# Minibinder variants against an Oscillibacter helix-turn-helix regulator

Target, a helix-turn-helix transcriptional regulator from uncultured Oscillibacter sp. (possibly a single domain): MESPVMNIRQLREAKKMTQEELANRLGVKPPAVSKWERGLAYPRMDNVARMAQIFDTTMDVVMGLKPVSA

Starting design, a 93-residue minibinder: SEEEELKKALRKAAKVIAKQMPKDVGKDALKAVERALKHGAYLLLTQYIIANLQYTIDDLEEKGEDDDKDTIKEAKNLKKQLEKWEKKLKAMQ

Backbone model:
């Protein structure tokens, strides 16, 4: 059984933002965003909160617990 | 019931994690947890909370402060409890 990935890639691409740009805005190391999007690591909850602000959405949407378009 | 026991464990764990954050961020995190519980997203939430409990444990152990020993113990106990729930939830899929 695979762990589902969060909505980070979809939200980032909708903002036309590169992985490096997102990492820089969050102050995280360069590969962290790639790992989150590939399901290889979970982001810390405070980074999810910051991503929610960047993407103008809510944390549960970023986490993939609620769909992006709904 | 088993569902209510899972919800209680998830809420307790989320509070442990959120207390390590700025107050406003922690409140938003707890609201997101409540929304996920309302939608019944138990497996995804459990997996995410387990990961963040481990981050919290690692951070507090690295600090090494005596005042955090009870919190570390609580986080470790909650992580073990939620890992048992994760197994049950995966078997139900």
């Amino acid at each position: 059984m695979e762990s589902p990935v969060m909505n980070i890639r979809q939200l980032r691409e909708a903002k036309k933002m590169t992985q490096e740009e997102l990492a820089n805005r969050l102050g995280v190391k360069p590969p962290a965003v790639s790992k989150w999007e590939r399901g290889l690591a979970y982001p810390r909850m405070d980074n999810v909160a910051r991503m929610a602000q960047i993407f103008d959405t809510t944390m549960d949407v970023v986490m993939g617990l609620k769909p992006v378009s709904a | 019931s088993e569902e209510e026991e899972l919800k209680k464990a998830l809420r307790k764990a989320a509070k442990v994690i959120a207390k390590q954050m700025p107050k406003d961020v922690g409140k938003d995190a707890l609201k997101a947890v409540e929304r996920a519980l309302k939608h019944g997203a138990y497996l995804l939430l459990t997996q995410y909370i387990i990961a963040n409990l481990q981050y919290t444990i690692d951070d507090l152990e690295e600090k090494g402060e005596d005042d955090d020993k009870d919190t570390i113990k609580e986080a470790k106990n909650l992580k073990k409890q939620l890992e048992k729930w994760e197994k049950k939830l995966k078997a139900m899929q």

The site on the target combines hydrophobic side chains (P4, M6, M45, M59, M63, L65), a loop with accessible backbone (Y42, P43, R44) and charges at R44 and D60. The binder's helix 3 runs along that loop, while its helix 2 covers target M45, M59, D60 and L65. Below, target residues are always marked as such, and all others are the binder's.

All structures and binding outcomes here come from computation, not experiment. Each trial is compared with the parent, the best design up to that point.

## 1. H39->R/L44->W

H39->R/L44->W yields a predicted tighter binder. H39 only grazes target K66, whereas arginine lies against target L65 and K66 and hydrogen-bonds to the backbone of the former. Tryptophan at 44 keeps target L65 and trades target P4 for S3, M6 and M63. Either broader contact could account for the gain, and both mutations are carried forward.

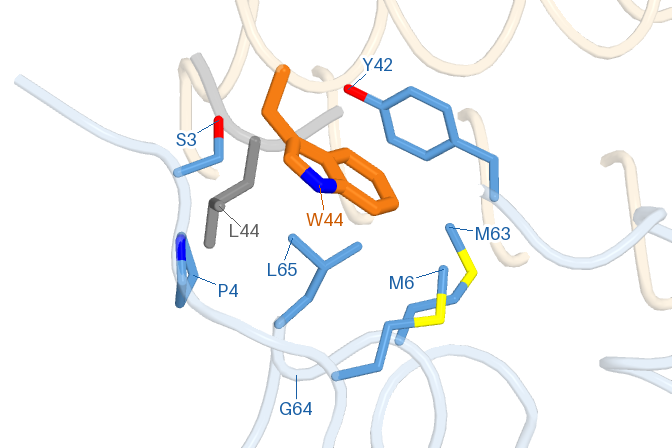
L44->W, with the old side chain gray, the new one orange, and target residues including S3, P4, M6, M63 and L65 blue. Throughout, dashed lines are the polar contacts of just the one model drawn; a bond that most other predictions lack is treated as absent in the text.

## 2. A32->R/Y48->F

A32->R/Y48->F is computed to be strongly unfavorable. Position 32 touches target M59 with either side chain. Phenylalanine at 48 lacks the hydroxyl that bonds to the backbone of target P43 and M45, and it exchanges target M6 for target V48. A bulky charge beside a methionine may be costly, but the two effects cannot be separated. The parent stays.

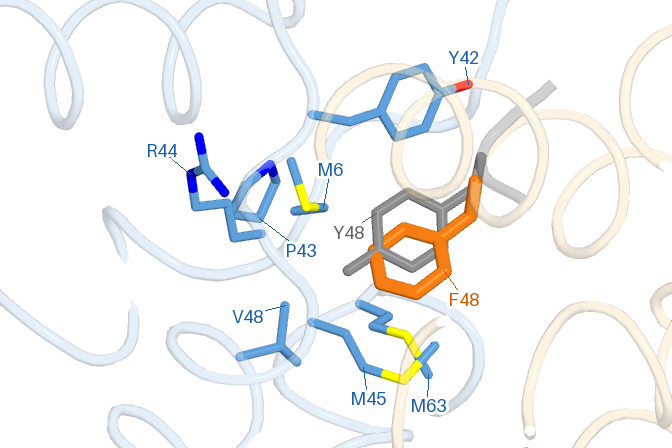
Y48->F beside target M6, Y42, P43, M45, V48 and M63.

## 3. Y48->H

Y48->H is expected to leave binding about as it is. Histidine retains target M6, Y42 and M63 but gives up both backbone hydrogen bonds and the packing against target M45. Those bonds therefore seem dispensable when a smaller, polar ring fills the position. The parent is unchanged.

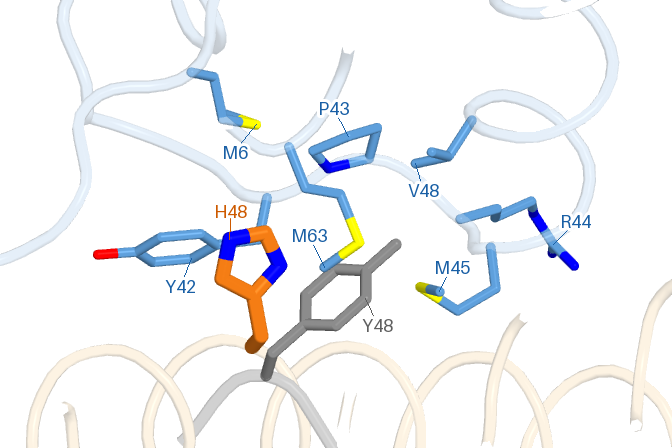
Y48->H among target M6, Y42, P43, M45 and M63.

## 4. W44->T

In the W44->T variant, modelled recognition of the target is poorer. Tryptophan spans target S3, M6, M63 and L65, while threonine reaches only target P4 and L65. A short, partly polar side chain probably covers this greasy patch less well. The mutation is dropped.

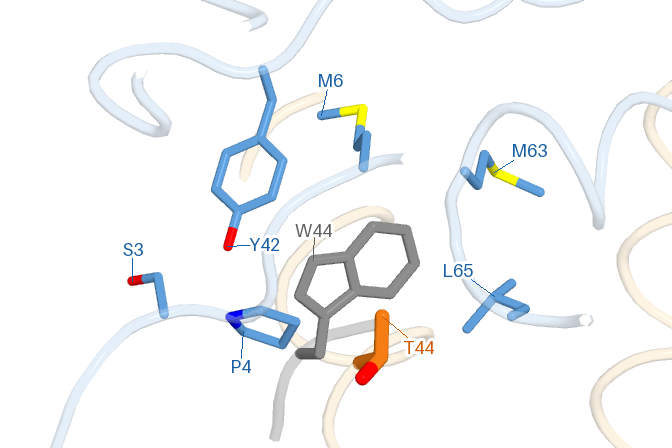
W44->T facing target S3, P4, M6, M63 and L65.

## 5. N52->I/Y55->W

N52->I/Y55->W yields a far looser binder in the prediction. In the parent, N52 hydrogen-bonds to the backbone of target M45, and Y55 to that of target Y42 while resting on target R44. The variant cannot be placed reliably on the target, so its contacts are unknown. Isoleucine has no amide and tryptophan is bulkier, and either could disturb the fit. Neither is kept.

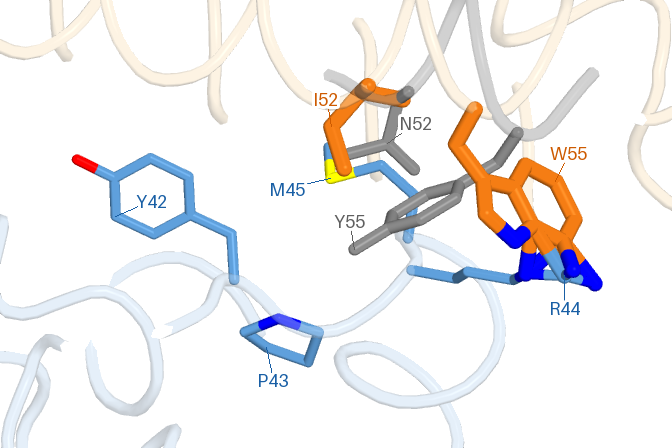
N52->I/Y55->W with target Y42, P43, R44 and M45.

## 6. M21->H/D59->Q

The prediction for M21->H/D59->Q is unfavorable. Histidine at 21 keeps methionine's contacts with target M45 and D46, but neutral glutamine at 59 loses the salt bridge to target R44. Y48 also loses its hold on target M45. The missing charge pair is a plausible cause, though it is not tested alone. The parent stands.

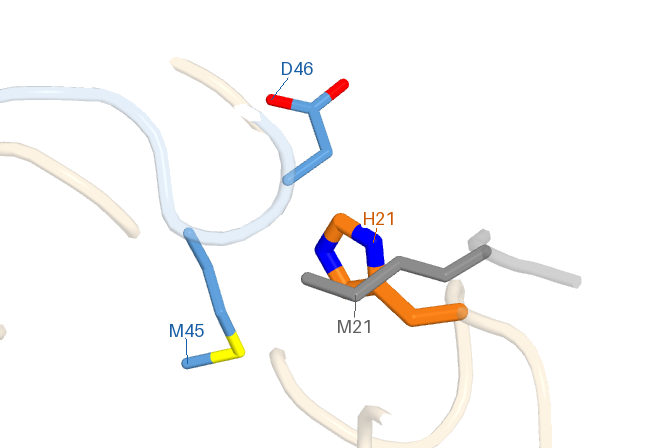
M21->H next to target M45 and D46.

## 7. W44->K/Y55->Q

W44->K/Y55->Q is expected to weaken binding greatly. Lysine touches target P4 and L65 and bonds to the backbone of target G64, but leaves target S3, M6 and M63. Glutamine stays on target R44 without tyrosine's bond to the backbone of target Y42. A charge on a hydrophobic patch and the loss of ring surface may both contribute. The pair is discarded.

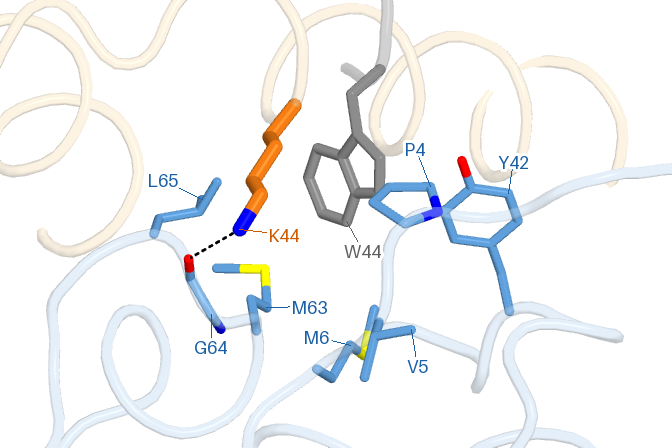
W44->K near target P4, M6, M63, G64 and L65.

## 8. A36->L/A51->L

With A36->L/A51->L, predicted recognition is much poorer. Leucine at 36 keeps target L65 and adds target P4. A51 sits against target Y42, yet leucine there finds no stable contact, and Y55 loses its backbone bond to that same residue. This suggests too little room for larger side chains at one or both positions. Both alanines stay.

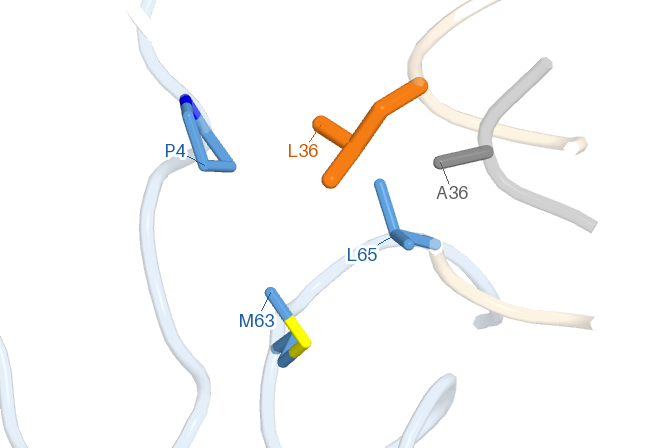
A36->L with target P4, M63 and L65.

## 9. M21->I/Y48->E

M21->I/Y48->E is predicted to yield a far looser binder. Isoleucine at 21 loses target D46 and only brushes target M45. Glutamate at 48 keeps target Y42 and M45, but loses target M6 and M63 along with the backbone bonds. A carboxylate likely suits this methionine-lined pocket poorly, although position 21 may share the blame. The parent is retained.

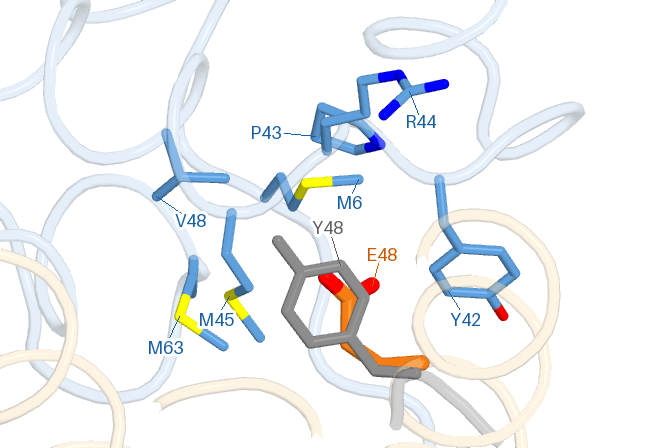
Y48->E among target M6, Y42, P43, M45 and M63.

## 10. V33->K/D59->Y

V33->K/D59->Y is modelled as highly unfavorable. V33 has only a glancing contact with target M45, and neither new residue engages the target steadily. The salt bridge to target R44 disappears, as in trial 6. Lysine might also upset the binder's own packing, which these contacts cannot show. Neither mutation is carried forward.

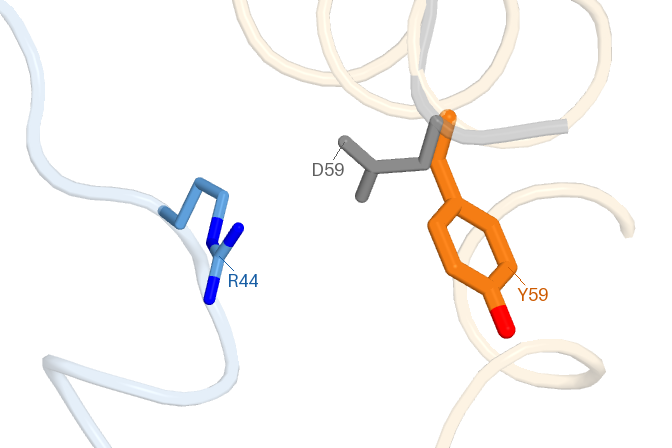
D59->Y opposite target R44.

## 11. A29->L/Y48->H

A29->L/Y48->H is expected to improve binding. Leucine rests on target M45, where alanine touches both target M45 and M59. Histidine again sits against target M6, Y42 and M63 without tyrosine's backbone bonds. Nearby, Q47 gains packing and a hydrogen bond with target Y42, and N52 bonds to the backbone of target P43. Since Y48->H alone is neutral, the gain appears to need A29->L, by itself or together with histidine. This variant becomes the parent.

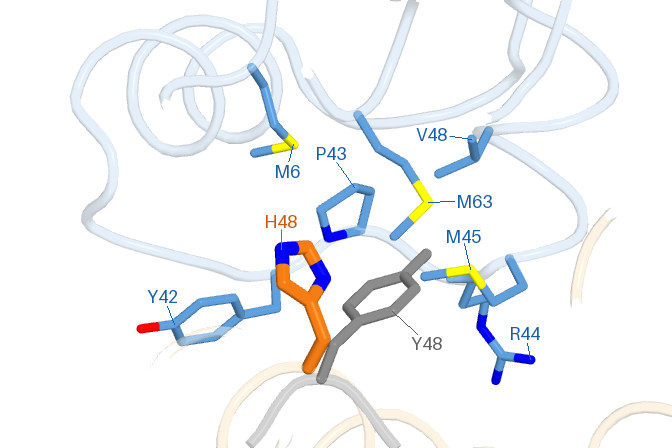
Y48->H surrounded by target M6, Y42, P43, M45 and M63.

## 12. W44->L

In the W44->L variant, computed recognition of the target is better. In this parent, tryptophan touches target S3, P4, M63 and L65 and bonds to the backbone of target P4. Leucine, the starting residue, settles against target P4, G64 and L65, and H48 gains contact with target M45. A compact hydrophobic side chain may fit better alongside H48. This also hints that R39 drives the gain in trial 1, although the backgrounds differ. L44 is carried forward.

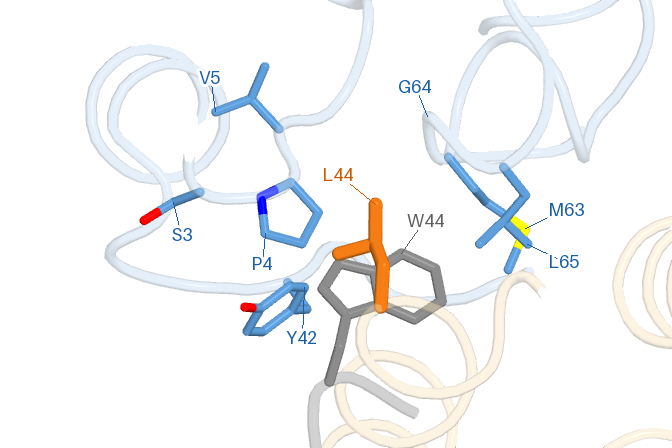
W44->L beside target S3, P4, M63, G64 and L65.

## 13. A36->W/R39->L

A36->W/R39->L yields a predicted looser binder. Tryptophan extends from target L65 to target M63 and G64, while leucine at 39 touches target L65 but loses the bond to its backbone and the contact with target K66. A41 and L44 both come away from target L65, and L44 from target P4, so the large ring may be displacing its neighbours. The parent stays.

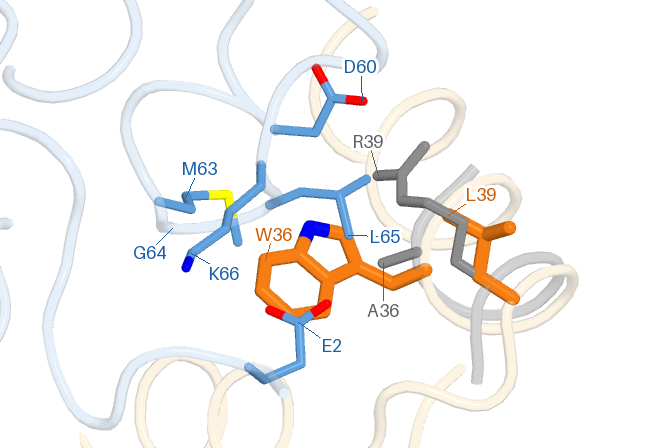
A36->W/R39->L with target D60, M63, G64, L65 and K66.

## 14. L29->E

L29->E has essentially no computed effect. Glutamate contacts target M45 and M59, just as leucine does in this parent, though H48 slips off target M45. Its methylene groups may supply similar packing while the charge stays exposed to solvent. L29 is retained.

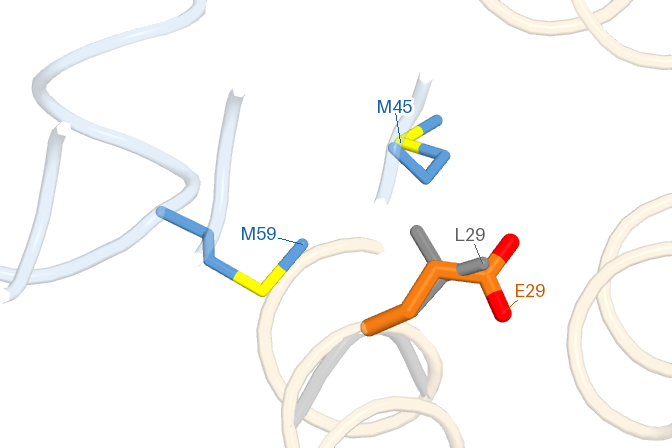
L29->E next to target M45 and M59.

## 15. M21->L/Y55->F

M21->L/Y55->F is expected to leave binding roughly unchanged. Leucine keeps target M45 but loses target D46. Phenylalanine still lies against target R44, without the bond to the backbone of target Y42, which suggests that the ring at 55 matters more than its hydroxyl. The mutations are not adopted.

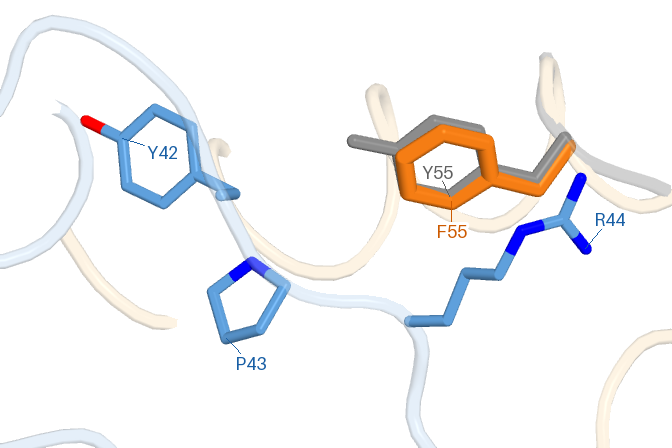
Y55->F alongside target Y42, P43 and R44.

## 16. Q47->F/H48->V

With Q47->F/H48->V, predicted recognition is far poorer. Phenylalanine at 47 adds target S3 and P4 and still touches target Y42, but cannot hydrogen-bond to it. Valine at 48 keeps target M6, Y42 and M45, yet loses both the packing and the backbone bond that histidine makes with target M63. The added hydrophobic surface apparently fails to offset these losses, and the parent stands.

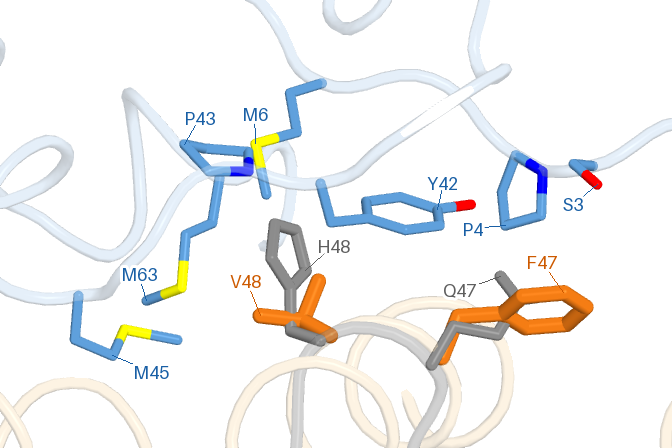
Q47->F/H48->V among target S3, P4, M6, Y42, M45 and M63.

## The best design and what the target wants

The best design overall comes from trial 12: SEEEELKKALRKAAKVIAKQMPKDVGKDLLKAVERALKRGAYLLLTQHIIANLQYTIDDLEEKGEDDDKDTIKEAKNLKKQLEKWEKKLKAMQ

It differs from the start by A29->L/H39->R/Y48->H and is predicted to bind far better.

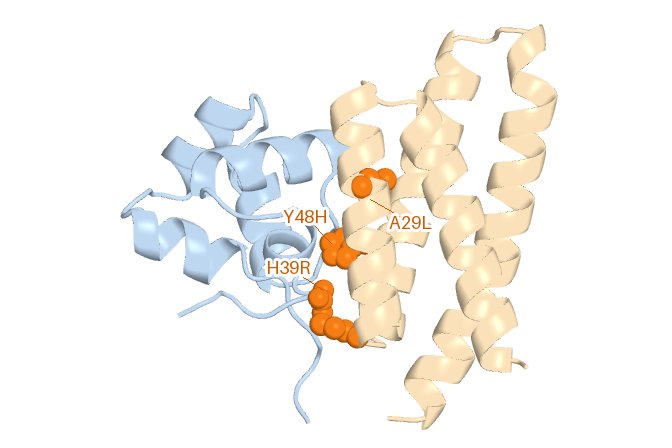
The final complex, with the target pale blue, the binder pale orange and the side chains that differ from the start as orange spheres.

On helix 3, the predictions favor a ring that can hydrogen-bond, histidine or tyrosine, at 48 amid target M6, Y42, M45 and M63. They favor a hydrophobic residue at 44 against target P4 and L65, with leucine ahead of tryptophan once L29 and H48 are present. Along the loop from target Y42 to R44, the preferred set is Q47, a small A51, the backbone-bonding amide of N52, an aromatic ring at 55, and D59 paired with target R44.

On helix 2, the best model keeps alanines at 32 and 36, pairs R35 with target D60, and bonds R39 to the backbone of target L65. Position 29 appears to benefit from a side chain longer than alanine, with leucine and glutamate about equal.

The predictions argue against threonine at 44. They also disfavor variants with a charge at 44 or 48, no ring at 48 or 55, bulk at 32, 36 or 51, or the loss of N52 or D59, though these cautions rest on paired mutations and are less certain for any single position.